Target, a molluscan nuclear receptor domain-containing protein: MATDIVTAERPVNCKKSDAVCLVCGDRASGKHYGVLSCDGCRGFFKRSIRRNLDYVCKESGACVVDIARRNQCQACRFRKCLDMKMNKDGE

Starting antibody Fv, with each chain numbered sequentially: VH: QVQLVESGPGRVKPSQTLSLTCTVSGDSVSKGFVYNNWIRQPAGKELEWIGRIFSASLTDYNPSLKSRVTISVDRSKNEFSLTLNSVTAADTAVYFCGREEPLESSLYWGQGTLVTVSS VL: AIQMTQSPSTLSASVGDRVTITCRASQDIRSFFAWYQQKPGKAPKLLIYDASKLQSGVPTRFSGSGSGTEFTLTISSLQPDDFASYYCQQTYSAYTFGRGTKVEIK

The predicted pose of the binder on its target:
């Protein structure tokens, strides 16, 4: 189950309110790689693209990516990073 | 430059399996940041996304086709493939393969191949 | 599935005209949206990605705008090469396309 409907917080009109990581739902520390994200997903994405890692999902490709489970499947987490449009050309 | 070429039969009988292959040249079919897609277009109608495979492992399928579709990668031939089971006349269309490279903001399409489902 | 309602279905125009095509999504898709051009017998060509970003090699007379549920493709001064069909696509989830707009010579 790839990127179905994303339940992320309101992205555009969310001024100084509680910003939410679009990948995992944790508290966002800012916009990283063009996407509101937490420091954990920022670091994960950075390592993934820098090391050119090819992750494999050991389940069915539909692992939940939330605060509690984001470290359980690197493949599903990275796919969600890309589906949320994280990109090295983002600030 | 990356190029995509579809191949497979132009005609398939009803109830049989449609199998198509997309041959990728100019880059690896399965580098870790690639979505390999199949899209089809019936004559005079809108495009319909069939599904995609991320790298070589994670698949996402159009829910309306999911029960009949398999997409896979053959790294040794640098190809990715579509299998669509139990075809009917409604599956007659031009089939395109597509390669998304999100980190490069790149999208490549094959030229398309017509598949006709008929007796 | 997210439905994409594209209008108009057919548009007659002359060279030099400003052409506007719209697409509405059945739910908020932020800017996960693209525009394609397709000529008969050819694969679609990506024009605009992320709602407003111009793909490399696409003429600057093409522009895209919108976010959320409403999106617009504008051709500022129609050229002979622009007579084609245009399709919108949401890239938010299980990709879906609009029914297309055929831009014909008046």

All structures and outcomes below were computed predictions, and binding was never measured.

## Candidate 1

Light Q27T replaced a CDR-L1 glutamine that had no stable target contact. The variant showed essentially unchanged predicted binding, and the starting design remained the baseline. Threonine did not engage the target either.

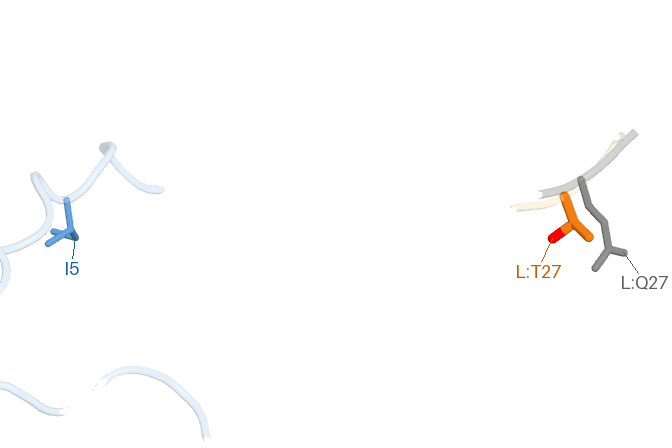
Light Q27T near target I5, with the old side chain gray, the new one orange and target residues blue. Dashes in these pictures mark polar contacts in a single prediction; the text follows the consensus of the predictions, so the two can differ.

## Candidate 2

Heavy D60I (CDR-H2) and E104Y (CDR-H3) replaced acids that formed salt bridges with target R79 and K88, respectively. Predicted binding was worse than that of the baseline. The complex could not be placed reliably, so lost charge pairing was only a possible explanation.

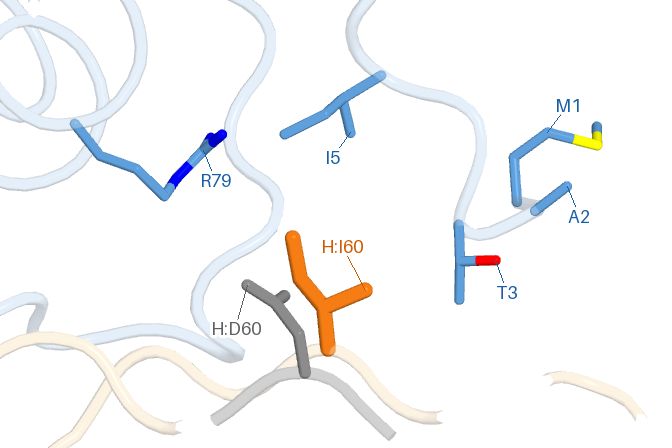
Heavy D60I with target T3, I5 and R79.

## Candidate 3

Heavy R52M (CDR-H2) removed a salt bridge to target D83, and light R30I (CDR-L1) replaced an arginine that grazed target P11, L22 and M84. The mutations left the modelled complex about as stable and were not kept. Heavy M52 brushed target R79, light I30 packed against target L22, and heavy E104 lost its salt bridge. Neither bridge seemed essential, although the new packing may have compensated.

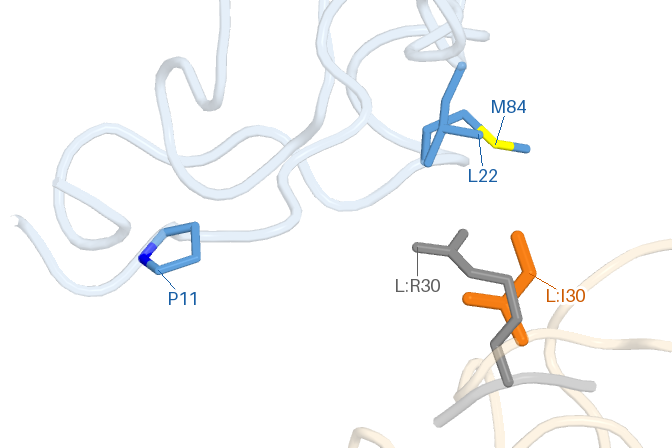
Light R30I with target P11, L22 and M84.

## Candidate 4

Heavy F54G and L58F altered CDR-H2, where the phenylalanine lay against target F78, R79 and L82, and the leucine against target C57, A75, C76 and R79. In the model, the pair appeared to leave the antibody worse at binding. No dependable arrangement emerged. Glycine may have left a cavity, or the new ring may have crowded the target.

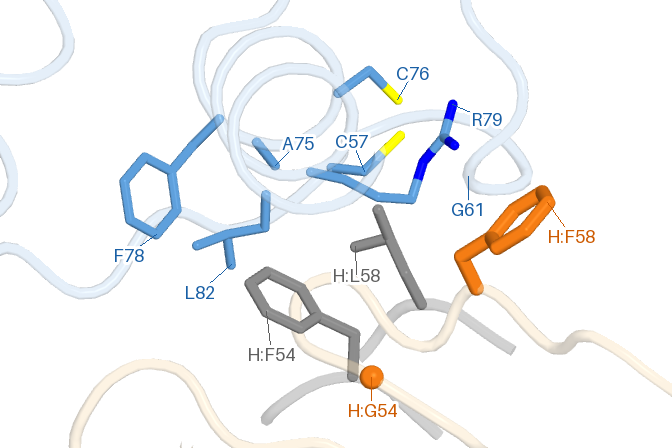
Heavy F54G and L58F with target C57, A75, F78, R79 and L82.

## Candidate 5

Light S93T changed a CDR-L3 serine lacking persistent target contacts. Following the mutation, the target was predicted to be bound about as well as by the baseline, which was retained. Threonine only skimmed target T3, probably too lightly to matter.

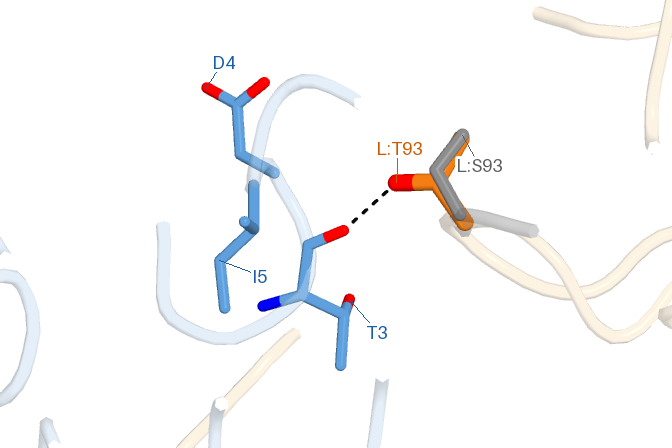
Light S93T with target T3, D4 and I5.

## Candidate 6

Heavy Y35A (CDR-H1) truncated a tyrosine that packed against target R79 and hydrogen-bonded to target D83, while heavy S57Y (CDR-H2) enlarged a serine with no regular partner. The model indicated severely impaired binding. It gave no trustworthy pose, and loss of one ring could not be separated from addition of the other.

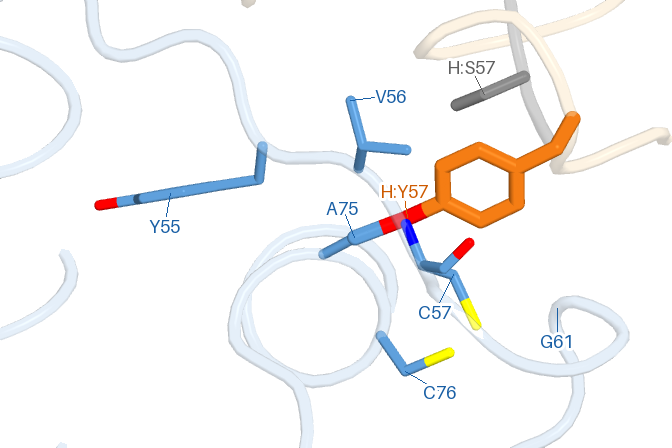
Heavy S57Y with target Y55, V56 and C57.

## Candidate 7

Heavy D60G removed the salt bridge to target R79, and light R30W replaced the arginine grazing target P11, L22 and M84. The variant showed reduced predicted binding. Its contacts were uncertain, but it shared the loss of heavy D60 with candidate 2, suggesting that the acid helped.

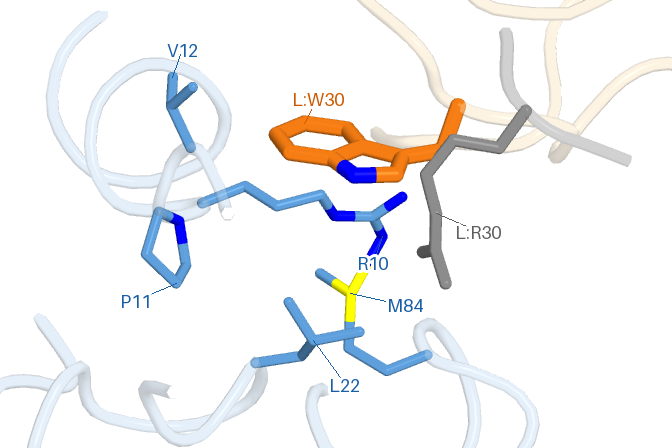
Light R30W with target P11, L22 and M84.

## Candidate 8

Heavy G32N added a side chain to a CDR-H1 glycine in marginal contact with target D54 and F78. Predicted binding was on par with the baseline, which stood. Asparagine hydrogen-bonded to target N52 and rested against target D54, but heavy S55 and R75 lost their polar contacts with that aspartate. Gains and losses may have cancelled.

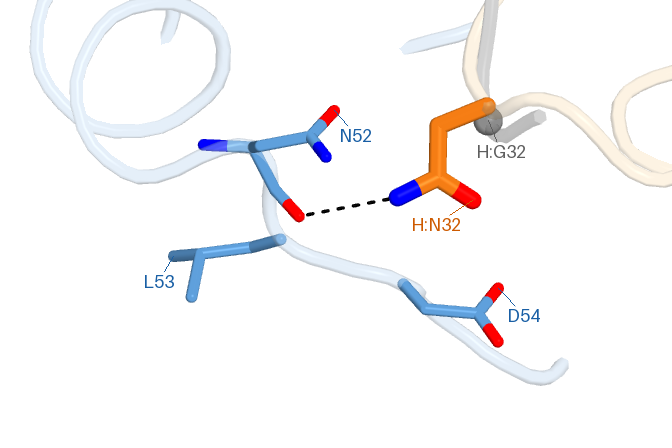
Heavy G32N with target N52, L53 and D54.

## Candidate 9

Light S31F and F32L changed adjacent CDR-L1 residues: a serine without lasting contacts and a phenylalanine lying on target M84 and K85. The pair stabilized the modelled complex and entered the baseline. Both new residues packed against target K85, and heavy L103 gained a backbone hydrogen bond to target N87. Lysine's hydrocarbon stem plausibly suited two nonpolar neighbours, though neither mutation was tested alone.

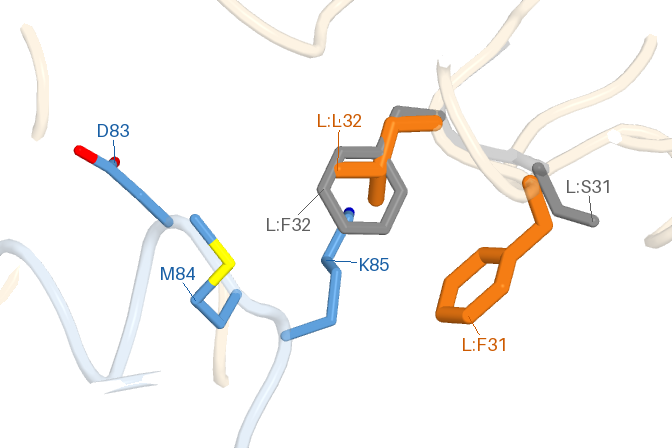
Light S31F and F32L with target D83, M84 and K85.

## Candidate 10

Heavy Y35L replaced the tyrosine that lay against target R79 and hydrogen-bonded to that residue's backbone and to target D83. In the model, the antibody appeared worse at binding. Leucine made no consistent contact, and heavy L103 lost its hold on target N87. The shorter side chain probably could not reach the target helix.

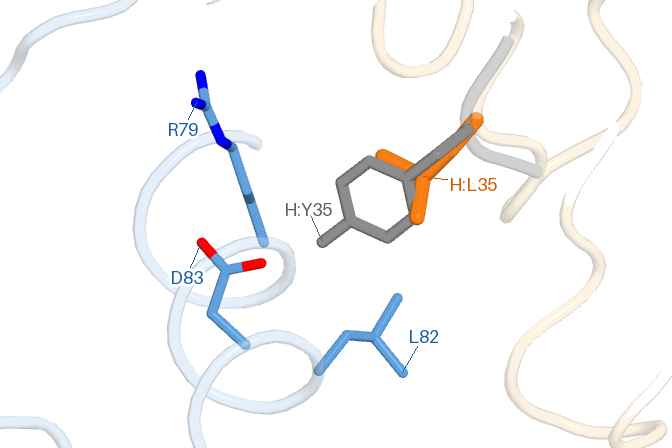
Heavy Y35L with target R79, L82 and D83.

## Candidate 11

Heavy A56S added a hydroxyl to a CDR-H2 alanine that did not engage the target. The target was expected to be bound about as well as before, and the baseline was kept. Serine likewise found no partner.

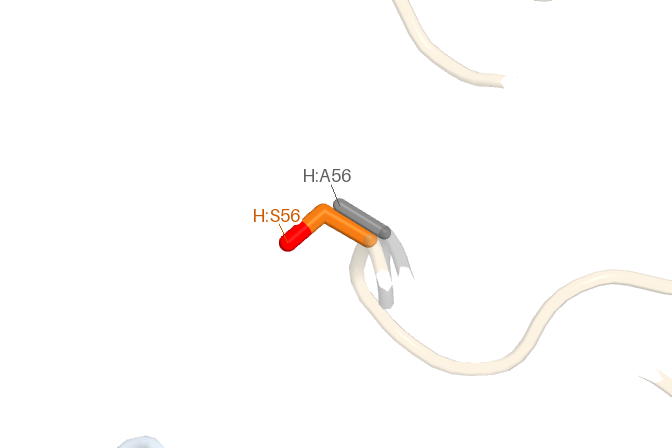
Heavy A56S, with no target residue near enough to draw.

## Candidate 12

Heavy L58M replaced the leucine contacting target C57, A75, C76 and R79. The variant showed little change in predicted binding and was not adopted. Methionine covered nearly the same patch, exchanging target C76 for G61, which suggested that either flexible or branched aliphatic packing could serve.

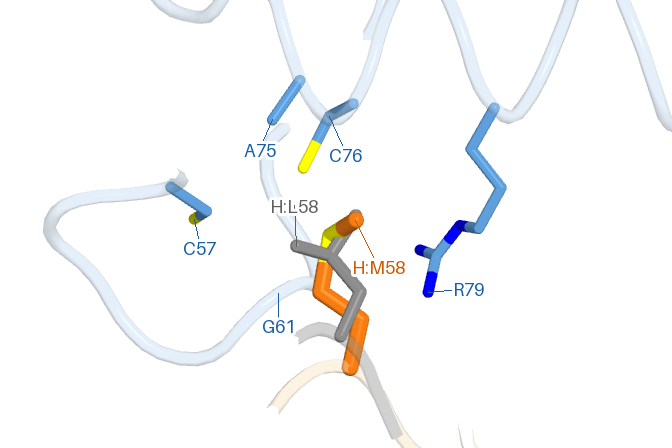
Heavy L58M with target C57, G61, A75, C76 and R79.

## Candidate 13

Heavy F33W enlarged a CDR-H1 ring that touched target I49, N52 and F78. Computed binding was comparable to that of the baseline, so phenylalanine stayed. Tryptophan kept the contacts with target N52 and F78 but not I49, its extra area apparently adding nothing useful.

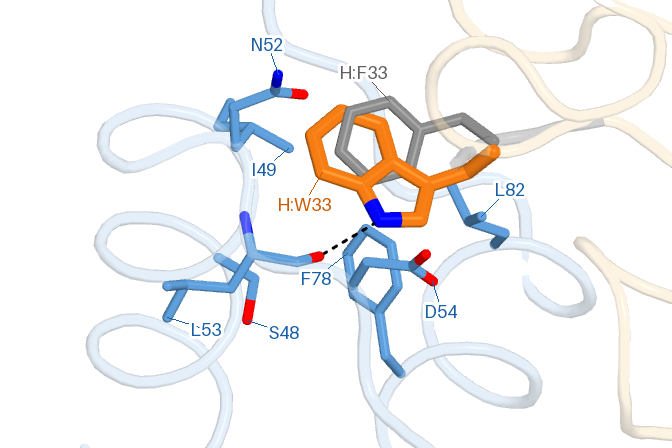
Heavy F33W with target I49, N52 and F78.

## Candidate 14

Heavy S55N changed a CDR-H2 serine that brushed target D54. Heavy L103V shortened a CDR-H3 leucine that packed against target L82 and N87 and formed a backbone hydrogen bond to the latter. Together they destabilized the predicted complex. Asparagine only grazed target D54 and Y55, while valine exchanged the leucine's contacts for target K88. That exchange was the likelier cause, though it was not isolated.

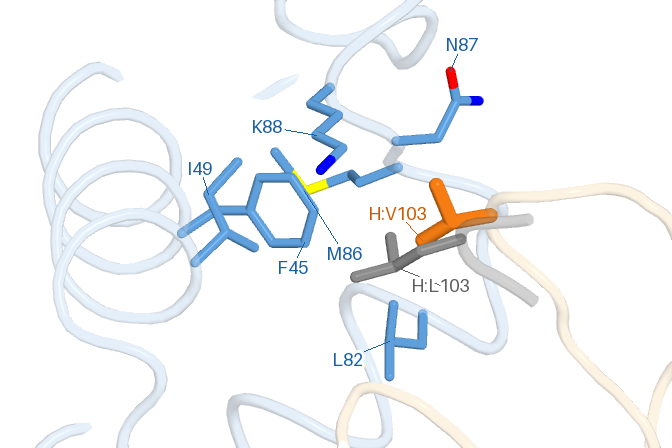
Heavy L103V with target L82, N87 and K88.

## Candidate 15

Heavy Y35F removed the hydroxyl from the tyrosine that lay against target R79 and hydrogen-bonded to its backbone and to target D83. In the model, this left the antibody better at binding, and the variant became the baseline. Phenylalanine retained the packing with target R79 and added target L82. Given the result with leucine, the ring seemed to matter more than the hydrogen bonds, which may not have repaid the cost of desolvating a hydroxyl.

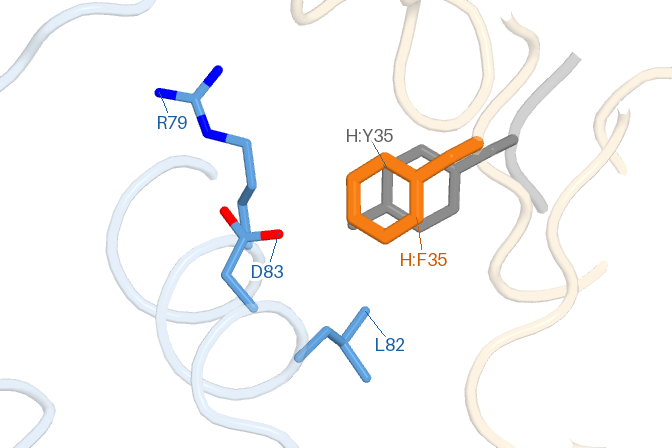
Heavy Y35F with target R79, L82 and D83.

## Candidate 16

Heavy F33Y modified the ring touching target I49, N52 and F78, and heavy S57L replaced a serine now skimming target Y55 and V56. The target was predicted to be bound far worse than by the baseline. Tyrosine retained only target F78, leucine scarcely reached target V56, and heavy D60 lost its salt bridge to target R79. As in candidate 6, bulk at heavy position 57 was a possible cause, but so was the added hydroxyl.

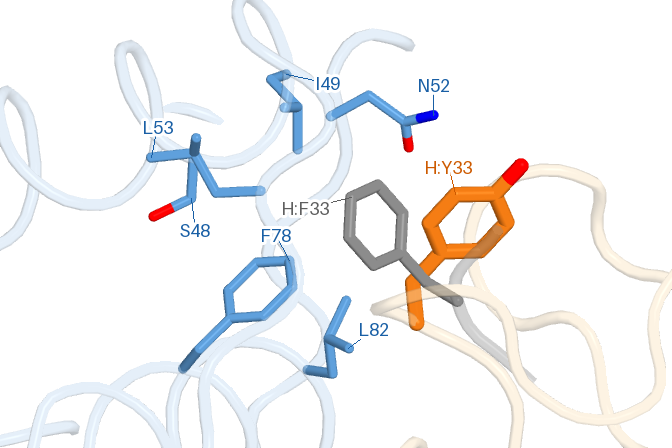
Heavy F33Y with target I49, N52 and F78.

## Candidate 17

Heavy F54W enlarged the ring resting on target F78, R79 and L82. Light D50I (CDR-L2) replaced an aspartate that packed against target K85 and formed a salt bridge with it. The model indicated impaired binding. The antibody shifted, tryptophan contacted target G61 and R79, and heavy L58 lost target A75 and C76. Isoleucine still touched target K85 but could not pair with its charge. Either excess bulk or the missing acid could have been responsible.

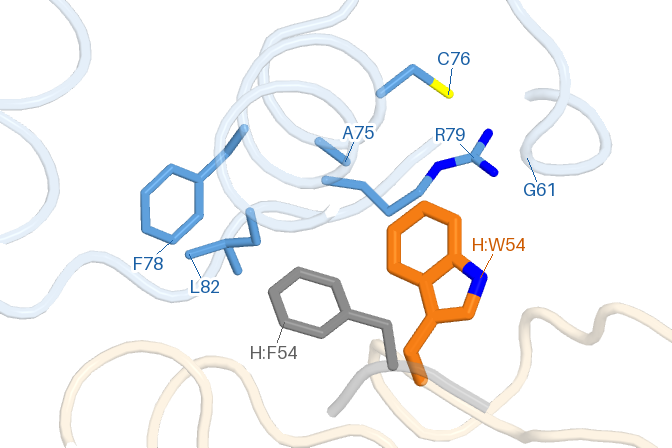
Heavy F54W with target G61, F78, R79 and L82.

## Candidate 18

Heavy G32K replaced a glycine now grazing target N52. Light R30Y replaced an arginine that by then packed against target L22 and hydrogen-bonded to the backbone of target M84. The variant showed improved predicted binding and became the baseline. Lysine hydrogen-bonded to the backbone of target N52 and lay against target D54, which lost its salt bridge to heavy R75. Tyrosine kept the contact with target L22, and light L32 gained target M84. A positive charge near the aspartate and added nonpolar packing may both have helped, but neither mutation could be credited alone.

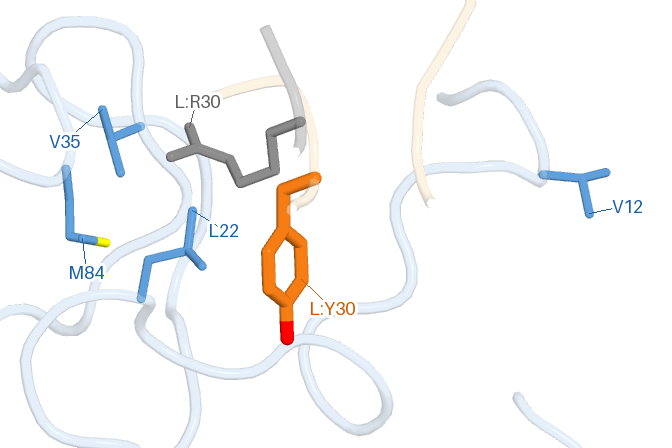
Light R30Y with target V12, L22, V35 and M84.

## Final design and target preferences

Candidate 18 was the best overall, with far better predicted binding than the starting design. It carried heavy G32K and Y35F, and light R30Y, S31F and F32L.

Final sequence: VH: QVQLVESGPGRVKPSQTLSLTCTVSGDSVSKKFVFNNWIRQPAGKELEWIGRIFSASLTDYNPSLKSRVTISVDRSKNEFSLTLNSVTAADTAVYFCGREEPLESSLYWGQGTLVTVSS VL: AIQMTQSPSTLSASVGDRVTITCRASQDIYFLFAWYQQKPGKAPKLLIYDASKLQSGVPTRFSGSGSGTEFTLTISSLQPDDFASYYCQQTYSAYTFGRGTKVEIK

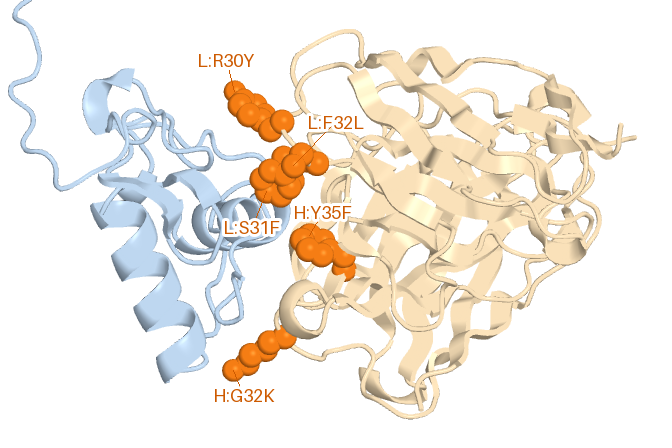
The final complex, with the target pale blue, the antibody pale orange and mutated side chains as orange spheres.

The predictions favored closely fitted nonpolar side chains over the target helix bearing A75, F78, R79 and L82: phenylalanine at heavy 33, 35 and 54, and leucine at heavy 58 and 103. Tryptophan was tolerated at heavy 33 and methionine at heavy 58. The backbone of heavy P102 and L103 held target N87. At the edges, the favored combinations placed heavy K32 beside target N52 and D54, light Y30 on target L22, and light F31 and L32 around target K85, whose charge was paired by light D50.

The predictions disfavored losing the ring at heavy 35. On the weaker evidence of paired mutations, they also argued against bulk at heavy 57, tyrosine at heavy 33, glycine or tryptophan at heavy 54, valine at heavy 103, and removal of light D50 or heavy D60, although the latter's salt bridge was not among the final contacts.